The starting design is an antibody Fv modelled against Alba, an archaeal DNA/RNA-binding protein.

Target sequence: MEEENQPEKNQGNKEKNSEKDNVIFVGIKPFMNYVTGVVMQFQNKGQKEVIVSARGKFTSKAIDVVEVARRTFLKEENIKISNIDISSEQFENKEGKRIFVSTIEITLVKE

Starting design: VH: QVQLVQSGAEVKKPGSSVKVSCKASGGTSDDYEFHWVRQAPGQGLEWIGRIYVPDGEINYNQKFKGRATITADKSTSTAYMELSSLRSEDTAVYYCARFDYMTEGVSIYWGQGTLVTVSS VL: QIQLTQSPSSLSASVGDRVTITCSASSSGILLYWYQQKPGKAPKAWIYYATKLQSGVPSRFSGSGSGTDYTLTISSLQPEDFATYYCQQGQDPPYTFGGGTKVEIK

Numbering runs sequentially along each chain, not by an antibody scheme. The heavy chain covers the target's Ile28–Pro30 loop and reaches its helical residues Phe31, Val68 and Arg71, while the light chain lies along the target helix from Met32 to Met40. All structures and outcomes here are computed rather than measured, and real binding may differ.

Round 1. Light-chain Ser28, in CDR-L1, only grazes target Met40, Gln43 and Asn44. Could p.Ser28Asp weaken the interaction?

Prediction: Yes, it likely does, so the starting design remains the current lead. No reliable pose emerges to show what the added negative charge does.

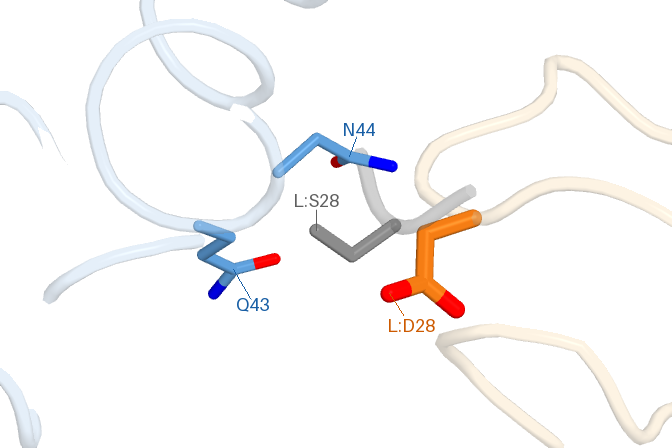
Light-chain p.Ser28Asp near target Gln43 and Asn44, with the old side chain gray, the new one orange and target residues blue. Each close-up shows one of several predicted models, with close polar atoms joined by dashes; the text counts only contacts that most of the models share.

Round 2. Light-chain Tyr49, in CDR-L2, rests against target Met32. How does p.Tyr49Met fare against the current lead?

Prediction: It fares far worse, and cannot be placed with confidence. A flat aromatic ring probably supports the target's methionine better than a flexible chain does.

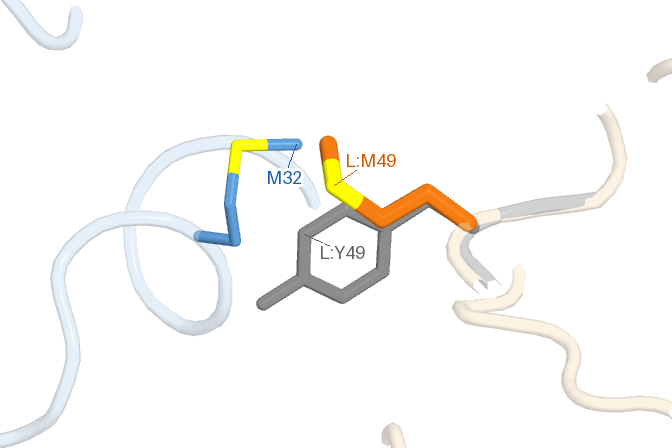
Light-chain p.Tyr49Met, overlaid on the earlier pose beside target Met32.

Round 3. Heavy-chain Thr103, in CDR-H3, leans on target Phe31, and light-chain Gly29 skims target Thr36, Val39, Met40 and Gln43. Does heavy-chain p.Thr103Asn with light-chain p.Gly29Tyr match, exceed or fall short of the current lead?

Prediction: It far exceeds it, and both mutations carry forward. The asparagine only brushes target Phe31 and Met32, and the tyrosine makes no lasting contact. However, light-chain Ile30 now meets target Thr36, Val39 and Phe73, while light-chain Leu31 and Gly90 release target Asn33. Replacing a flexible glycine may reshape CDR-L1, but neither mutation can be credited alone.

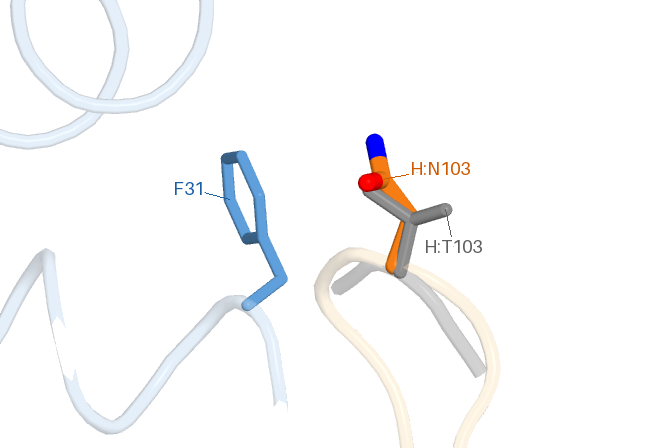
Heavy-chain p.Thr103Asn beside target Phe31.

Round 4. Heavy-chain Asn59, in CDR-H2, has no consistent contact with the target. Could p.Asn59Ser weaken the interaction?

Prediction: Unlikely; it should stay similar, and the lead is unchanged. Serine also finds no steady partner, which probably explains the tolerance.

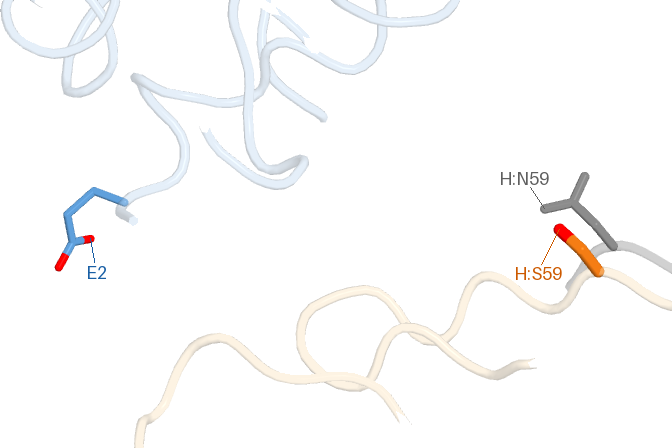
Heavy-chain p.Asn59Ser, shown with target Glu2.

Round 5. Heavy-chain Asn103 lightly touches target Phe31 and Met32. How does p.Asn103Phe compare with the current lead?

Prediction: It fares about equally and is not kept. The ring settles against target Phe31, Asp64 and Val68, and contacts form elsewhere with target Ile28, Val39 and Asn44. Light-chain Ile30, though, loses target Thr36, Val39 and Phe73, so gains and losses may cancel.

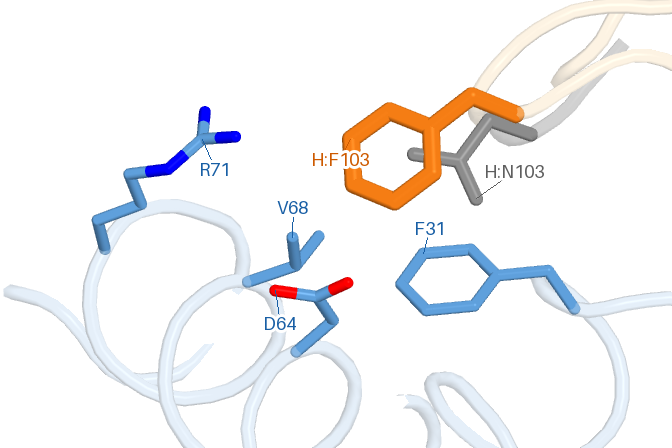
Heavy-chain p.Asn103Phe among target Phe31, Asp64, Val68 and Arg71.

Round 6. Heavy-chain Glu104, in CDR-H3, lies against target Phe31 and Val68 and forms a salt bridge with target Arg71. Does p.Glu104Met retain, exceed or fall short of the current lead's binding?

Prediction: It is expected to fall short. The pose shifts, placing methionine against target Asp64, Glu67 and Val68. The light chain gains contacts with target Thr72 and Phe73, but heavy-chain Glu57 and Tyr101 lose target Lys29 and Pro30, respectively. The missing charge pair plausibly helps position the binder.

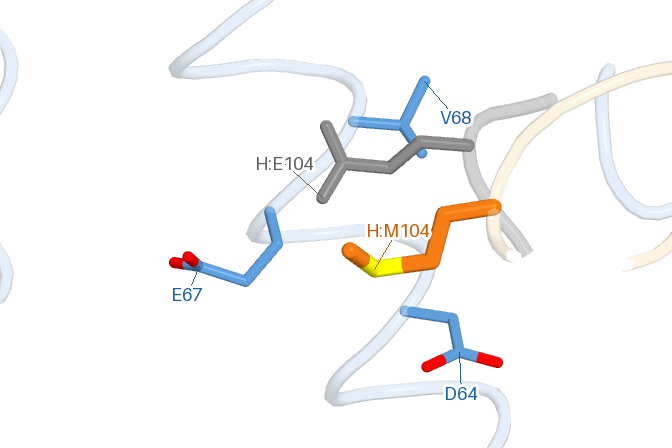
Heavy-chain p.Glu104Met near target Asp64, Glu67 and Val68, with the old binder overlaid on the new pose.

Round 7. Light-chain Tyr49 still sits against target Met32. Could p.Tyr49Asn weaken the interaction?

Prediction: Yes, it likely weakens it greatly. No dependable pose is found. Polar and hydrophobic replacements both fare poorly, suggesting that the ring's size and shape matter.

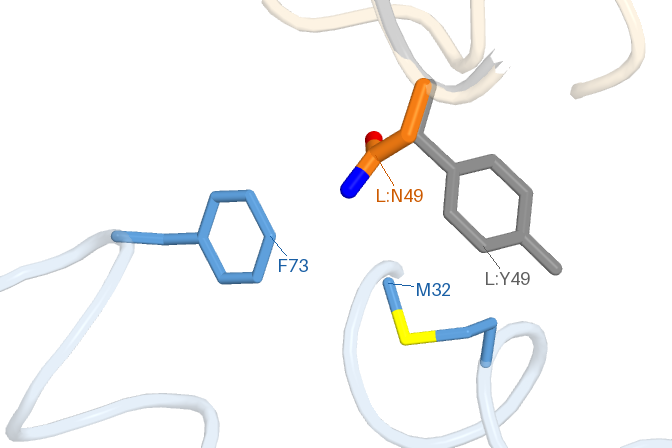
Light-chain p.Tyr49Asn, overlaid on the earlier pose near target Met32 and Phe73.

Round 8. Heavy-chain Asp31, in CDR-H1, just reaches target Pro30. How does p.Asp31Met fare against the current lead?

Prediction: It fares far worse. The binder adopts a different pose, with methionine against target Asp64 and Val68. An exposed hydrophobic side chain at the rim may encourage a competing, poorer fit.

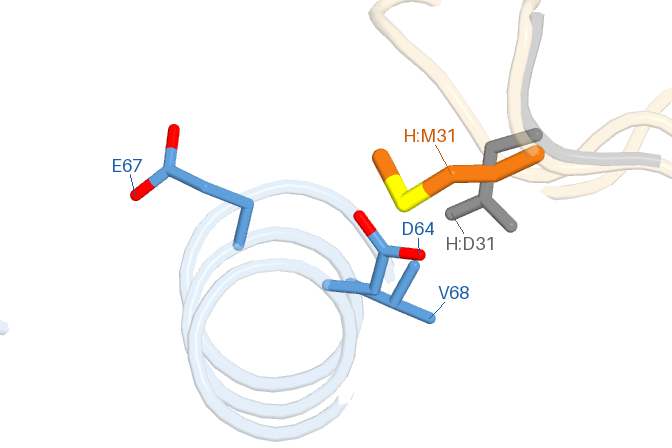
Heavy-chain p.Asp31Met near target Asp64, Glu67 and Val68, with the old binder overlaid on the new pose.

Round 9. Heavy-chain Tyr52 hydrogen-bonds to the target's Ile28 backbone and covers its Lys29 and Pro30, while heavy-chain Glu104 engages target Phe31, Val68 and Arg71. Does p.Tyr52Ile with p.Glu104Val match, exceed or fall short of the current lead?

Prediction: It falls far short, with no trustworthy pose. These nonpolar side chains can supply neither the hydrogen bond nor the salt bridge, a likely cause, though each mutation's share is unknown.

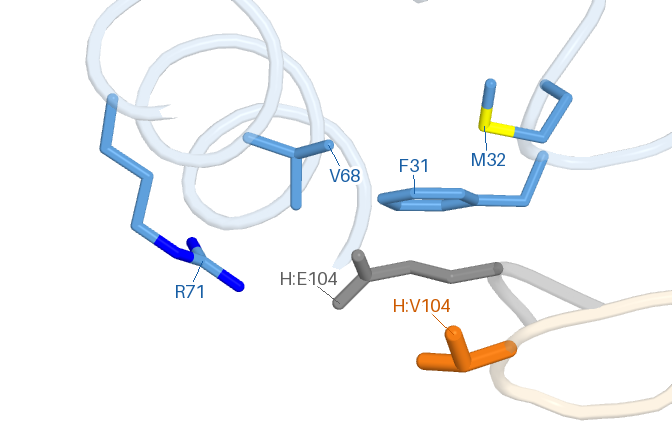
Heavy-chain p.Glu104Val, overlaid on the earlier pose near target Phe31, Met32, Val68 and Arg71.

Round 10. Heavy-chain Asn103 skims target Phe31 and Met32, beside heavy-chain Glu104 and its bridge to target Arg71. Could p.Asn103Ile with p.Glu104Met weaken the interaction?

Prediction: Yes, a large loss is expected. In a shifted pose, the new isoleucine makes only glancing contact, and methionine meets target Phe31. The backbone of light-chain Ser28 gains a hydrogen bond to target Asn44, but light-chain Ile30 loses target Thr36, Val39 and Phe73. The absent salt bridge probably contributes again.

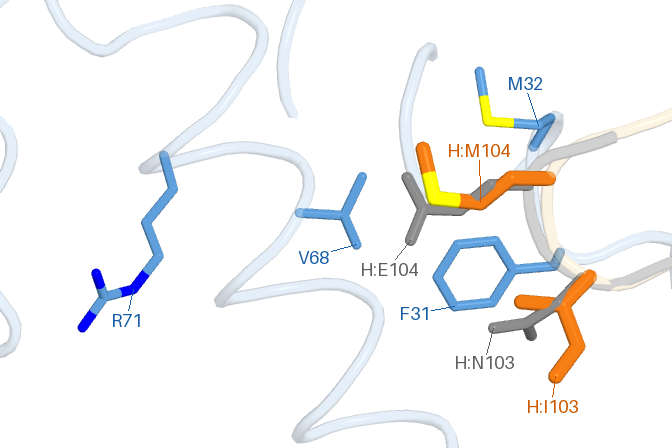
Heavy-chain p.Asn103Ile and p.Glu104Met near target Phe31, Met32, Val68 and Arg71.

Round 11. Light-chain Ser27, in CDR-L1, grazes target Asn44. How does p.Ser27Ala compare with the current lead?

Prediction: It fares about equally and is not adopted. Alanine makes the same faint contact, so the hydroxyl seems dispensable.

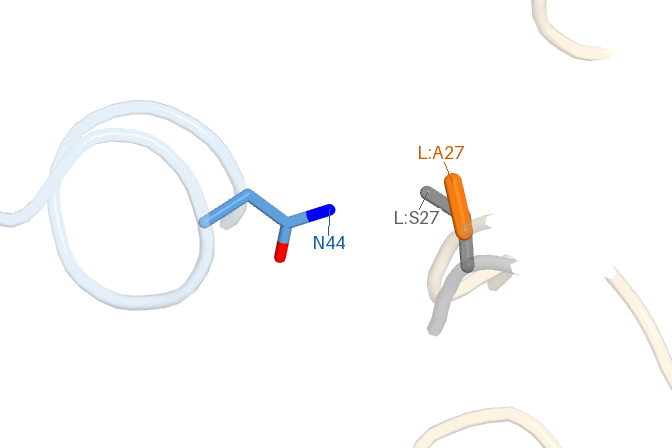
Light-chain p.Ser27Ala beside target Asn44.

Round 12. Light-chain Asp92, in CDR-L3, has no stable partner on the target. Does p.Asp92Gly retain, exceed or fall short of the current lead's binding?

Prediction: It is expected to exceed it, and becomes the current lead. Glycine has no stable partner either. Elsewhere, heavy-chain Tyr52 gains packing with target Ile28, heavy-chain Glu104 with target Met32, and light-chain Tyr29 with target Val39, while light-chain Ile30 gives up target Thr36, Val39 and Phe73. The benefit appears indirect, perhaps from a freer backbone or the removed charge.

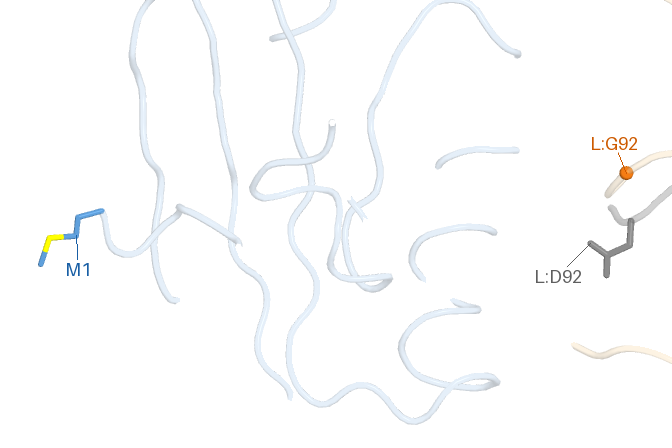
Light-chain p.Asp92Gly, shown with target Met1.

Round 13. Light-chain Ser28 now brushes target Met40 and Asn44. Could p.Ser28Asp weaken the interaction in this setting?

Prediction: Yes, it likely does again. Aspartate hydrogen-bonds to target Asn44, but light-chain Tyr29 loses target Gln43. Drawing a charged group away from water may cost more than the bond returns.

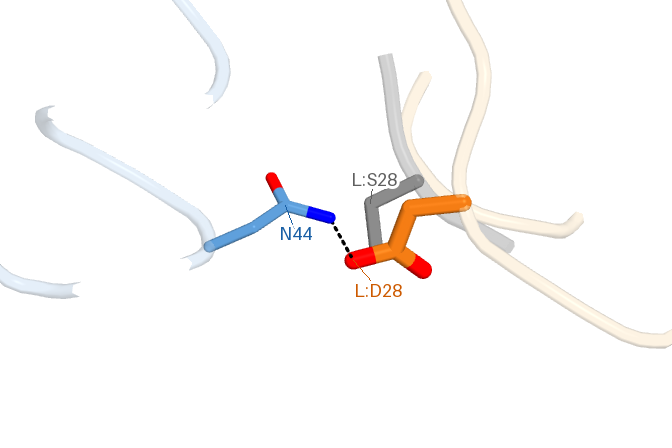
Light-chain p.Ser28Asp beside target Asn44.

Round 14. In CDR-H2, heavy-chain Pro54 rests on target Ile28, and heavy-chain Glu57 forms a salt bridge with target Lys29. How does p.Pro54Trp with p.Glu57Trp fare against the current lead?

Prediction: It fares far worse, and its placement is uncertain. Crowding by two bulky rings, loss of proline's rigidity or loss of the charge pair could each contribute.

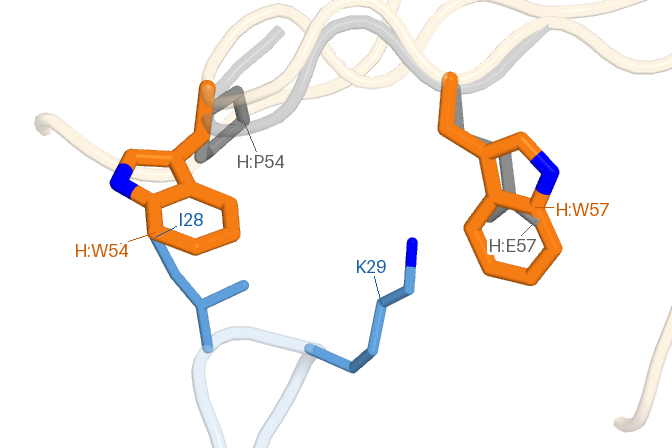
Heavy-chain p.Pro54Trp and p.Glu57Trp, overlaid on the earlier pose near target Ile28 and Lys29.

Round 15. Light-chain Tyr29 lies against target Val39 and Gln43. Does p.Tyr29Ile match, exceed or fall short of the current lead?

Prediction: It exceeds it and carries forward. The isoleucine only grazes target Met40, but light-chain Ser28 hydrogen-bonds to target Asn44, and light-chain Ile30 regains target Thr36 and Val39. Heavy-chain Tyr52 loses its packing with target Ile28, and light-chain Leu31 and Gly90 let go of target Asn33. The smaller side chain may help its neighbours settle onto the helix.

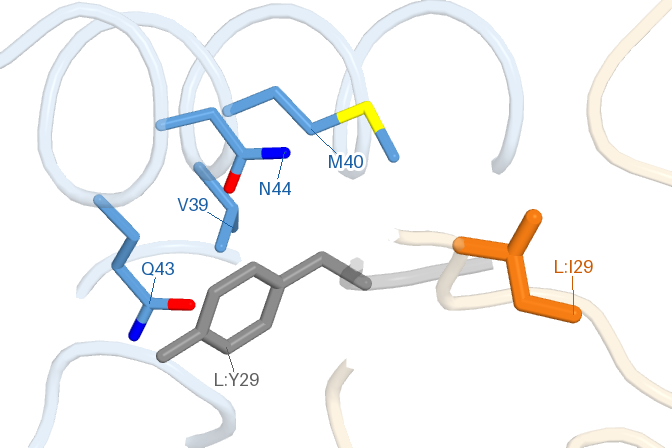
Light-chain p.Tyr29Ile near target Val39, Met40, Gln43 and Asn44.

Round 16. Heavy-chain Glu104 touches target Val68 and pairs with target Arg71. Could p.Glu104Arg weaken the interaction?

Prediction: Yes, it likely weakens it greatly. The pose shifts, and arginine forms a salt bridge with target Asp64 while lying along target Glu67 and Val68. Light-chain Tyr49 gains target Phe73, but packing with target Pro30 and hydrogen bonds to target Thr36 and Asn44 are lost. Repulsion from target Arg71 may drive the move.

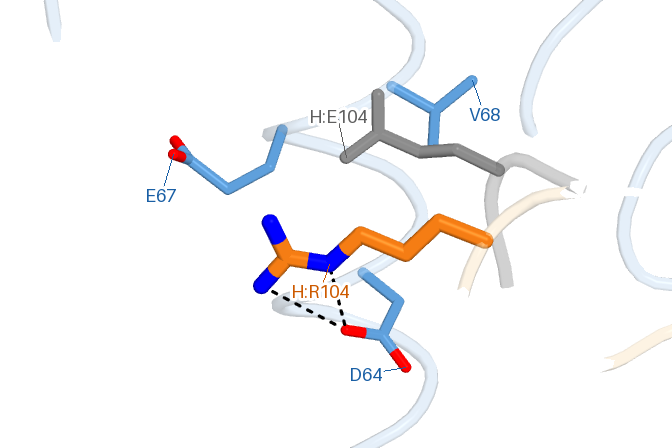
Heavy-chain p.Glu104Arg near target Asp64, Glu67 and Val68, with the old binder overlaid on the new pose.

The best-ranked design is the round 15 variant, predicted to be far better than the start and modelled with a confident interface. Relative to the start, it carries heavy-chain p.Thr103Asn and light-chain p.Gly29Ile and p.Asp92Gly.

Final design: VH: QVQLVQSGAEVKKPGSSVKVSCKASGGTSDDYEFHWVRQAPGQGLEWIGRIYVPDGEINYNQKFKGRATITADKSTSTAYMELSSLRSEDTAVYYCARFDYMNEGVSIYWGQGTLVTVSS VL: QIQLTQSPSSLSASVGDRVTITCSASSSIILLYWYQQKPGKAPKAWIYYATKLQSGVPSRFSGSGSGTDYTLTISSLQPEDFATYYCQQGQGPPYTFGGGTKVEIK

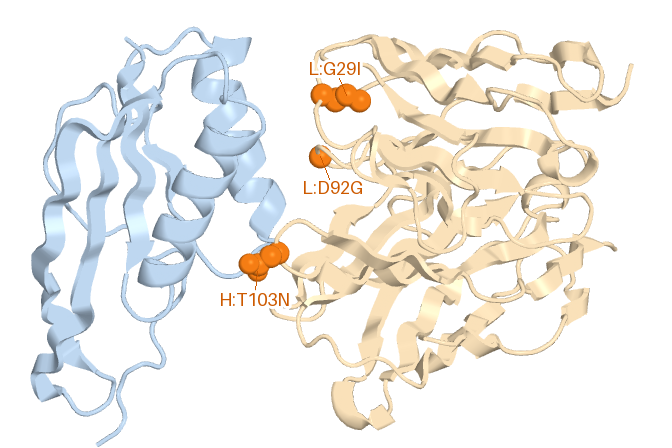
The final complex, with the target pale blue, the binder pale orange and side chains that differ from the start as orange spheres.

On the heavy chain, the predictions favor acidic side chains facing the target's positive charges: Asp55 and Glu57 at target Lys29 and, with the clearest support, Glu104 at target Arg71. Heavy-chain Tyr52, Pro54 and Tyr101 supply rings that cover the target's Ile28–Pro30 loop. Heavy-chain position 103, beside target Phe31, accepts asparagine or phenylalanine.

On the light chain, they favor aromatic Tyr49 against target Met32, aliphatic Ile30 and Leu31 along the target helix, and neutral, polar Ser28 and Gln91 hydrogen-bonding to target Asn44 and Thr36, respectively. Light-chain Ile29 and Gly92 appear to help indirectly.

They disfavor removing or reversing the charge of heavy-chain Glu104, replacing the light-chain Tyr49 ring, placing aspartate at light-chain position 28 or methionine at heavy-chain position 31, and putting tryptophans at heavy-chain positions 54 and 57 together.